The target is the archaeal large ribosomal subunit protein eL20: MKAFEVSGQFIESHRKWQPFALEVAAADESAAKEKTLALMGSRHKVKRKNIQIVVVKSLRVEEVTDHAVRHMLEAKK

The starting binder is a nanobody, numbered sequentially along its chain: QVQLQESGGGLVQAGGSLRLSCAASGSISSFHWMGWYRQAPGKEREFVAAIARHGSTLYADSVKGRFTISRDNAKNTVYLQMNSLKPEDTAVYYCAVSYGPLAYHLYWGQGTQVTVSS

All structures and binding outcomes here are computed predictions, with no laboratory measurement behind them.

## Mutant 1

The starting nanobody is our first template, the best design so far. Is changing its histidine 54 to proline, leucine 58 to histidine and tyrosine 104 to serine predicted to enhance affinity, reduce it or leave it alone?

Reduce it. In CDR2, His54 hydrogen-bonds to the target's Glu5, Glu23 and Lys57, whereas proline only rests against Glu5. His58 misses the target's Gly8 and Val54, and in CDR3 the small Ser104 cannot reach Phe10. Any of these losses could matter.

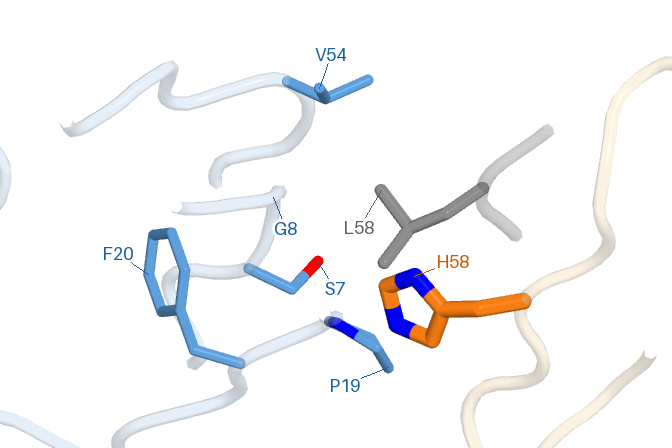
Leucine 58 to histidine near the target's Ser7, Pro19 and Val54, with the old side chain gray, the new orange and target residues blue. Only one of the repeated predictions is pictured each time, with dashes for its possible hydrogen bonds; a bond that most other predictions lack is treated as absent in the text.

## Mutant 2

Do histidine 32 to tyrosine and alanine 103 to serine make the modelled binder stickier?

Yes, stickier. In CDR1, His32 only grazes the target's Ala21, but the longer tyrosine lies against Leu22 and hydrogen-bonds to Asp66. Ser103 trades contact with the target's Pro19 for a hydrogen bond to Arg15. Either new hydroxyl may help, and this pair forms the new template.

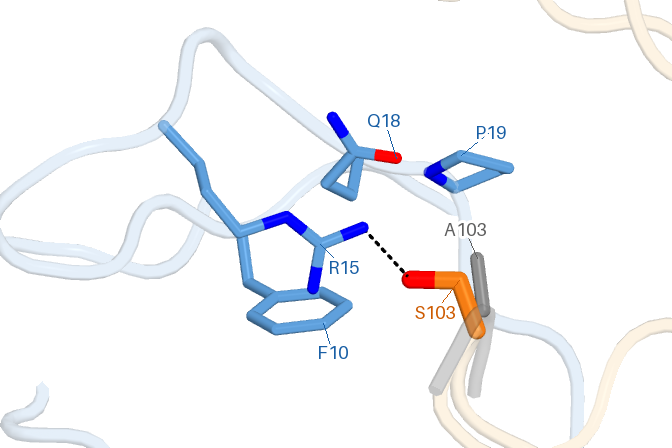
Alanine 103 to serine beside the target's Arg15 and Pro19.

## Mutant 3

In which direction do tryptophan 33 to leucine, leucine 102 to phenylalanine and serine 103 to proline push predicted binding?

Nowhere much, so the template stays. Phe102 meets the same target residues as leucine: Phe10, Phe20, Met40 and His44. Pro103 exchanges the Arg15 bond for contact with Phe10, Gln18 and Pro19. Meanwhile Leu33 loses Pro19, and the binder's Tyr32 releases Leu22 and Asp66. Gains and losses seem to cancel.

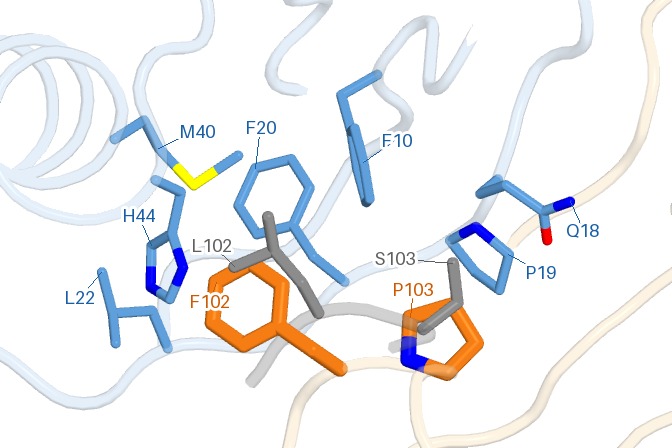
Leucine 102 to phenylalanine and serine 103 to proline among the target's Phe10, Pro19, Phe20 and Met40.

## Mutant 4

How would you classify the predicted effect on affinity of arginine 53 to leucine, threonine 57 to valine and proline 101 to isoleucine?

Strongly reducing. No reliable bound arrangement emerges, so there are no new contacts to inspect. In the template, Arg53 touches the target's Thr65, Thr57 skims Val55, and Pro101 forms a backbone-to-backbone hydrogen bond with Ala21. Losing proline's rigidity could unsettle CDR3, though that change is not isolated.

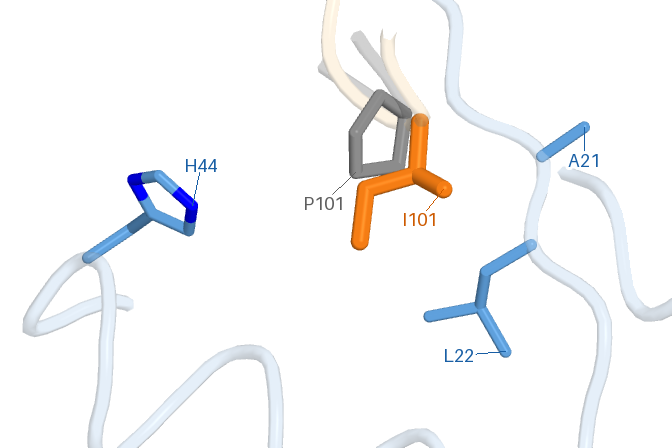
Proline 101 to isoleucine near the target's Ala21, Leu22 and His44.

## Mutant 5

Is the binder expected to be stickier with leucine 58 to isoleucine and proline 101 to aspartate?

No, less sticky. Asp101 keeps the backbone bond and adds a salt bridge to the target's Arg43 and a hydrogen bond to His44. Ile58, however, gives up Pro19 and Val54 while gaining Gln9. Poorer nonpolar fit, or the cost of stripping water from aspartate, may outweigh the new bonds.

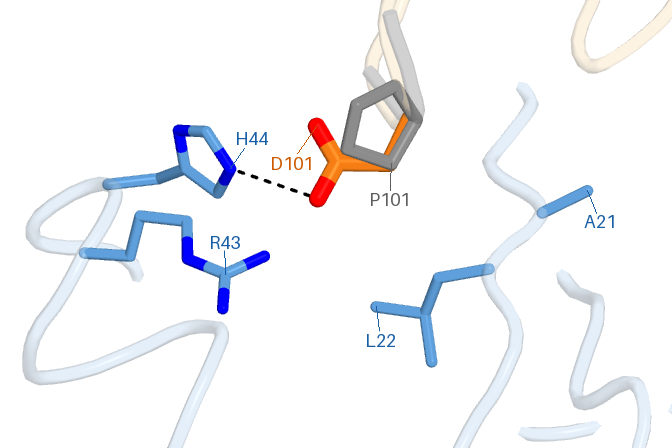
Proline 101 to aspartate beside the target's Arg43 and His44.

## Mutant 6

Which way does computed binding move with arginine 53 to tyrosine, histidine 54 to asparagine and leucine 58 to phenylalanine?

Far downward, with no convincing placement on the target. Asparagine may not reproduce His54's reach across the target's Glu5, Glu23, Leu59 and Glu63, and phenylalanine may crowd the strand surface where Leu58 sits. The cause remains uncertain.

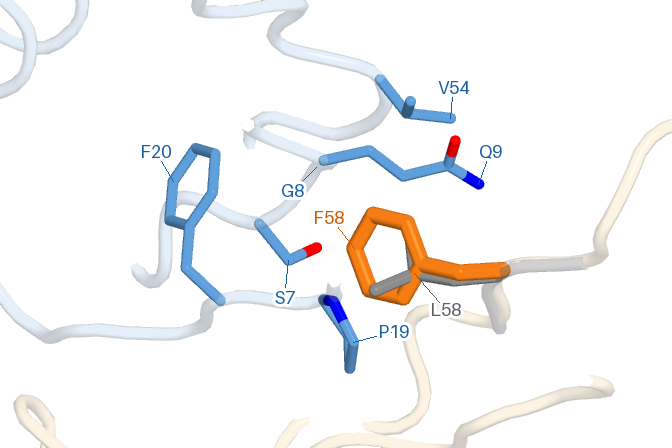
Leucine 58 to phenylalanine, overlaid on the template's pose, near the target's Ser7, Gly8, Pro19 and Val54.

## Mutant 7

Are arginine 53 to asparagine, glycine 55 to serine and tyrosine 104 to phenylalanine predicted to be affinity-enhancing, affinity-reducing or neutral?

Affinity-reducing. The shorter Asn53 loses the target's Thr65, and Ser55, like glycine, hardly meets the target. Phe104 keeps Phe10 and touches His44, but lacks the hydroxyl that bonded to Glu12. The lost reach and the lost bond are both plausible causes.

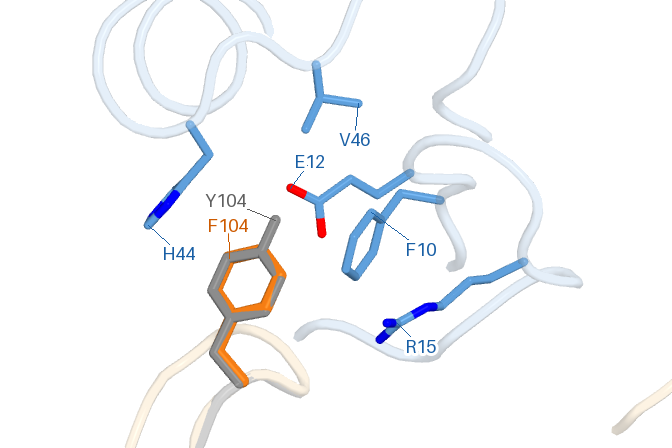
Tyrosine 104 to phenylalanine near the target's Phe10, Glu12 and His44.

## Mutant 8

Do histidine 54 to tyrosine, tyrosine 59 to methionine and leucine 102 to glycine give a stickier binder in the model?

No, much less sticky, and the complex cannot be placed with confidence. Glycine removes the side chain that fills the target's Phe10, Phe20 and Met40 patch, while tyrosine may be too large for His54's site. The binder's Tyr59 bonds to Gln9 through its backbone, which methionine could in principle also do.

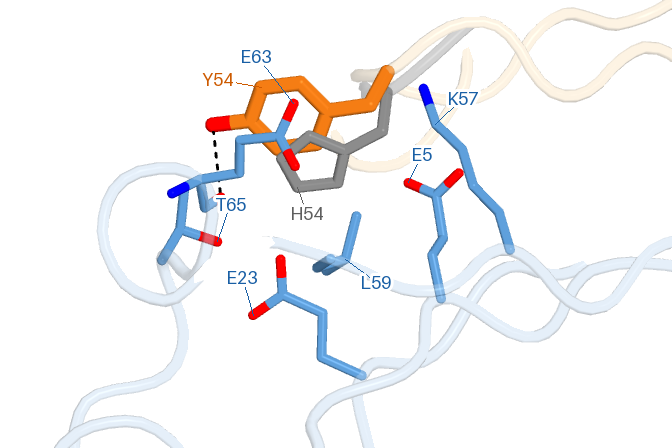
Histidine 54 to tyrosine among the target's Glu5, Glu23, Leu59 and Glu63.

## Mutant 9

Where do tyrosine 32 to aspartate and alanine 52 to arginine send predicted binding?

Steeply downward, again without a dependable pose. Aspartate puts a negative charge where Tyr32 bonded to the target's acidic Asp66. Arginine might complement Glu5, but is perhaps too bulky for alanine's place beside Glu5 and Ala21.

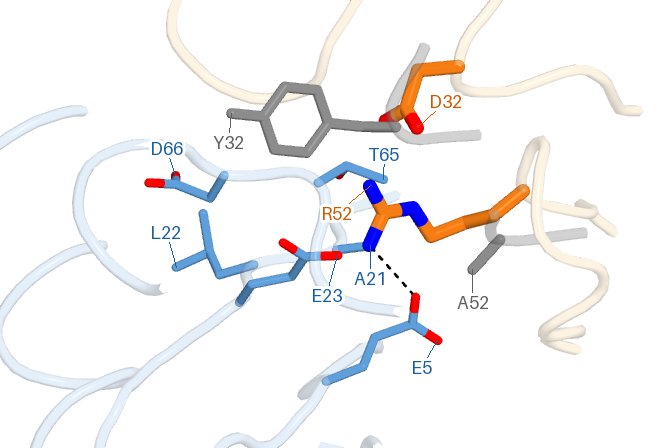
Alanine 52 to arginine and tyrosine 32 to aspartate near the target's Glu5, Ala21 and Asp66.

## Mutant 10

Does isoleucine 28 to threonine count as enhancing, reducing or neutral for predicted affinity?

Sharply reducing, with no trustworthy bound structure. Ile28, in CDR1, has no lasting contact with the target, so the contacts do not explain this result.

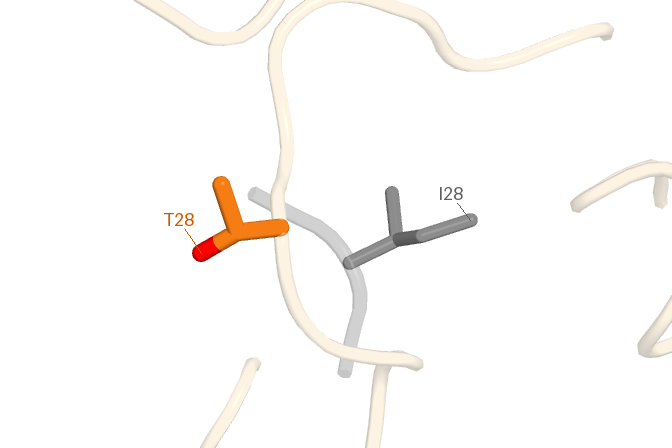
Isoleucine 28 to threonine, overlaid on the template's pose, with no target residue close enough to draw.

## Mutant 11

Is alanine 52 to threonine expected to make the binder stickier?

Yes, stickier. Alanine only brushes the target's Glu5 and Ala21, while threonine sits against both and hydrogen-bonds to Glu5. The binder's Ser56 also regains a bond to Glu5, although His54 loses one. A small hydroxyl-bearing side chain seems to fill the gap and satisfy the carboxylate. Thr52 joins the template.

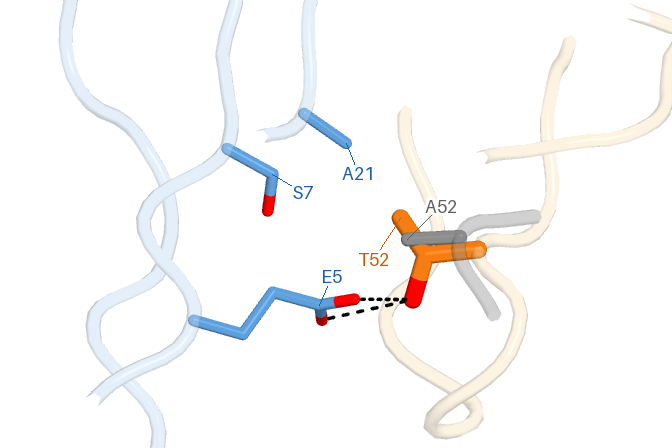
Alanine 52 to threonine beside the target's Glu5, Ser7 and Ala21.

## Mutant 12

In which direction do tyrosine 32 to isoleucine and serine 56 to arginine push modelled binding?

Far downward. Ile32 touches the target's Ala21 but loses Leu22 and the Asp66 bond. Arg56 gives up serine's bond to Glu5 and brings positive charge near the target's Lys57. Repulsion probably compounds the loss of both hydroxyls.

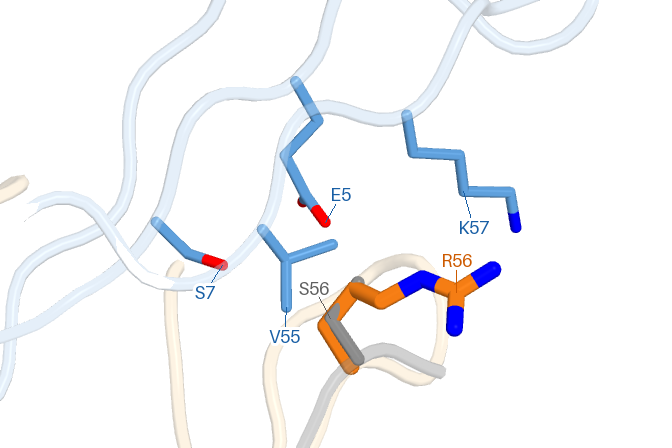
Serine 56 to arginine near the target's Glu5, Val55 and Lys57.

## Mutant 13

Should predicted affinity rise, fall or hold with isoleucine 28 to threonine, methionine 34 to glutamate and leucine 102 to phenylalanine?

It roughly holds, and the template is kept. Positions 28 and 34 make no steady target contact before or after. Phe102 preserves leucine's partners and adds the target's Leu22. Thr28 is tolerated here, so its earlier setback is no general rule.

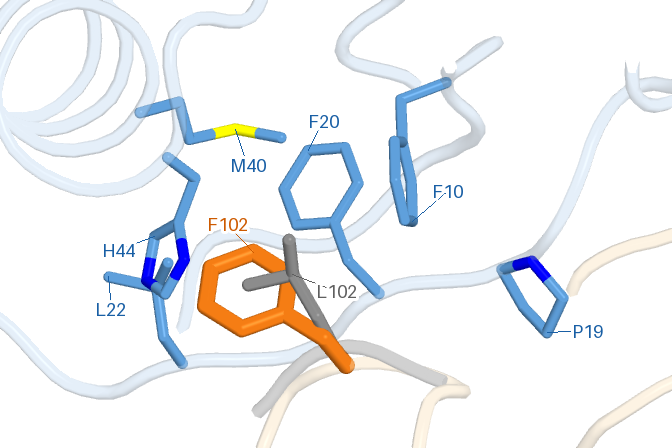
Leucine 102 to phenylalanine among the target's Phe10, Phe20, Leu22, Met40 and His44.

## Mutant 14

Do threonine 52 to glutamate and serine 56 to threonine make the computed binder stickier?

No, far less sticky. Both original residues hydrogen-bond to the target's Glu5, and neither replacement does. Thr56 keeps only its contact with Val55, while Glu52 sets one negative charge beside another, a likely source of repulsion.

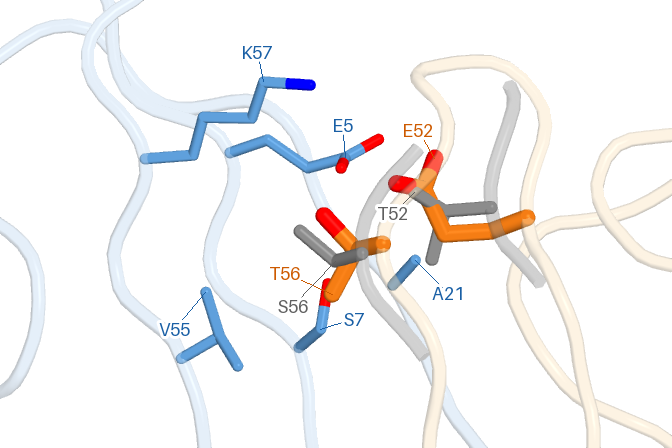
Serine 56 to threonine and threonine 52 to glutamate around the target's Glu5, Val55 and Lys57.

## Mutant 15

Which way do proline 101 to threonine and leucine 102 to glutamine move predicted binding?

A long way down. Thr101 loses the backbone bond to the target's Ala21, and polar Gln102 leaves the Phe10, Phe20 and Met40 patch. The binder's Tyr32 finds new bonds to Glu5 and Glu23, but these apparently cannot replace the CDR3 anchor.

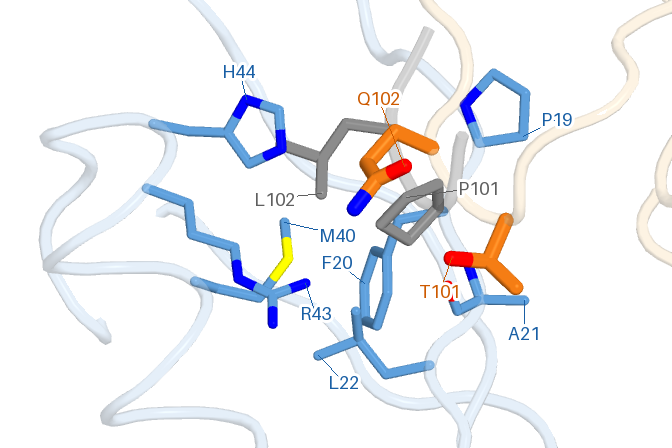
Leucine 102 to glutamine and proline 101 to threonine near the target's Phe20, Ala21, Met40 and His44.

## Mutant 16

With Thr52 now in the template, how would you classify the predicted effect of tryptophan 33 to leucine, leucine 102 to phenylalanine and serine 103 to proline?

Affinity-enhancing, and all three are carried forward. Phe102 covers the same patch as leucine. Ser103 only skims the target in this template, whereas proline settles against Phe10 and Pro19. Leu33 makes less contact than tryptophan, but neighbouring Tyr32 gains Ala21 and a bond to Glu5. These changes were neutral in mutant 3, so their value seems to depend on Thr52.

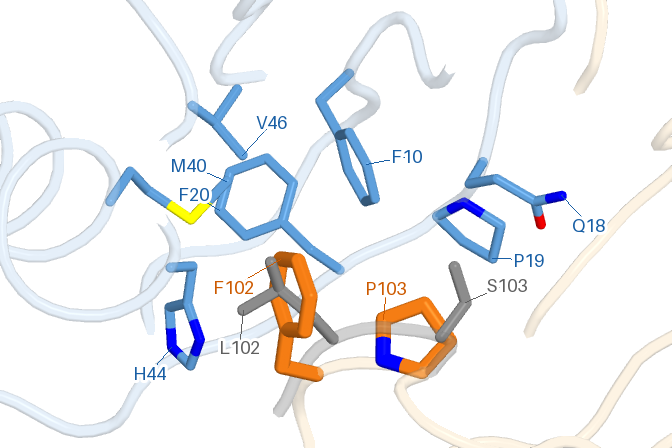
Leucine 102 to phenylalanine and serine 103 to proline against the target's Phe10, Pro19, Phe20 and Met40.

## Mutant 17

Does changing proline 103 to serine make the binder stickier in the prediction?

No, less sticky, so proline stays. Serine hydrogen-bonds to the target's Gln18 and the Pro19 backbone but loses Phe10, and the binder's Tyr32 lets go of Glu5 and Ala21. This single change shows that proline contributes here, probably through nonpolar contact and a stiffer loop.

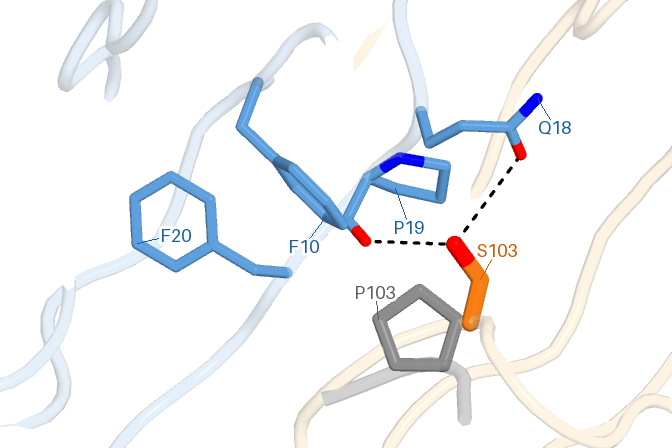
Proline 103 to serine beside the target's Phe10, Gln18 and Pro19.

## What the target wants

Mutant 16 is the best design overall, with a confidently modelled interface and far better predicted binding than the start. It carries Tyr32, Leu33, Thr52, Phe102 and Pro103: QVQLQESGGGLVQAGGSLRLSCAASGSISSFYLMGWYRQAPGKEREFVAAITRHGSTLYADSVKGRFTISRDNAKNTVYLQMNSLKPEDTAVYYCAVSYGPFPYHLYWGQGTQVTVSS

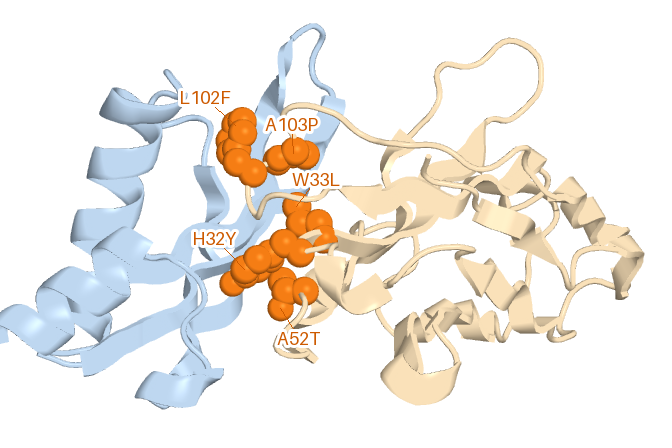
The whole final complex, with the target pale blue, the binder pale orange and side chains that differ from the start as orange spheres.

The predictions favor a nonpolar CDR3 anchor. Leucine or phenylalanine at binder position 102 fills the target's Phe10, Phe20, Met40 and His44 patch. Beside it, Pro101 bonds to the Ala21 backbone, Pro103 rests on Phe10 and Pro19, and Tyr104 bonds to His44.

Around the target's acidic Glu5 and Glu23, they favor uncharged hydrogen-bond donors: the binder's Tyr32, Thr52, His54 and Ser56. They also favor keeping Arg53 against the target's Thr65 and Leu58 on Ser7, Gly8, Pro19 and Val54, though these two were only replaced alongside other changes.

The predictions argue against negative charge next to the target's Glu5, positive charge next to its Lys57, and a tiny or polar residue at binder position 102. They also discourage trading a good nonpolar fit for extra polar bonds.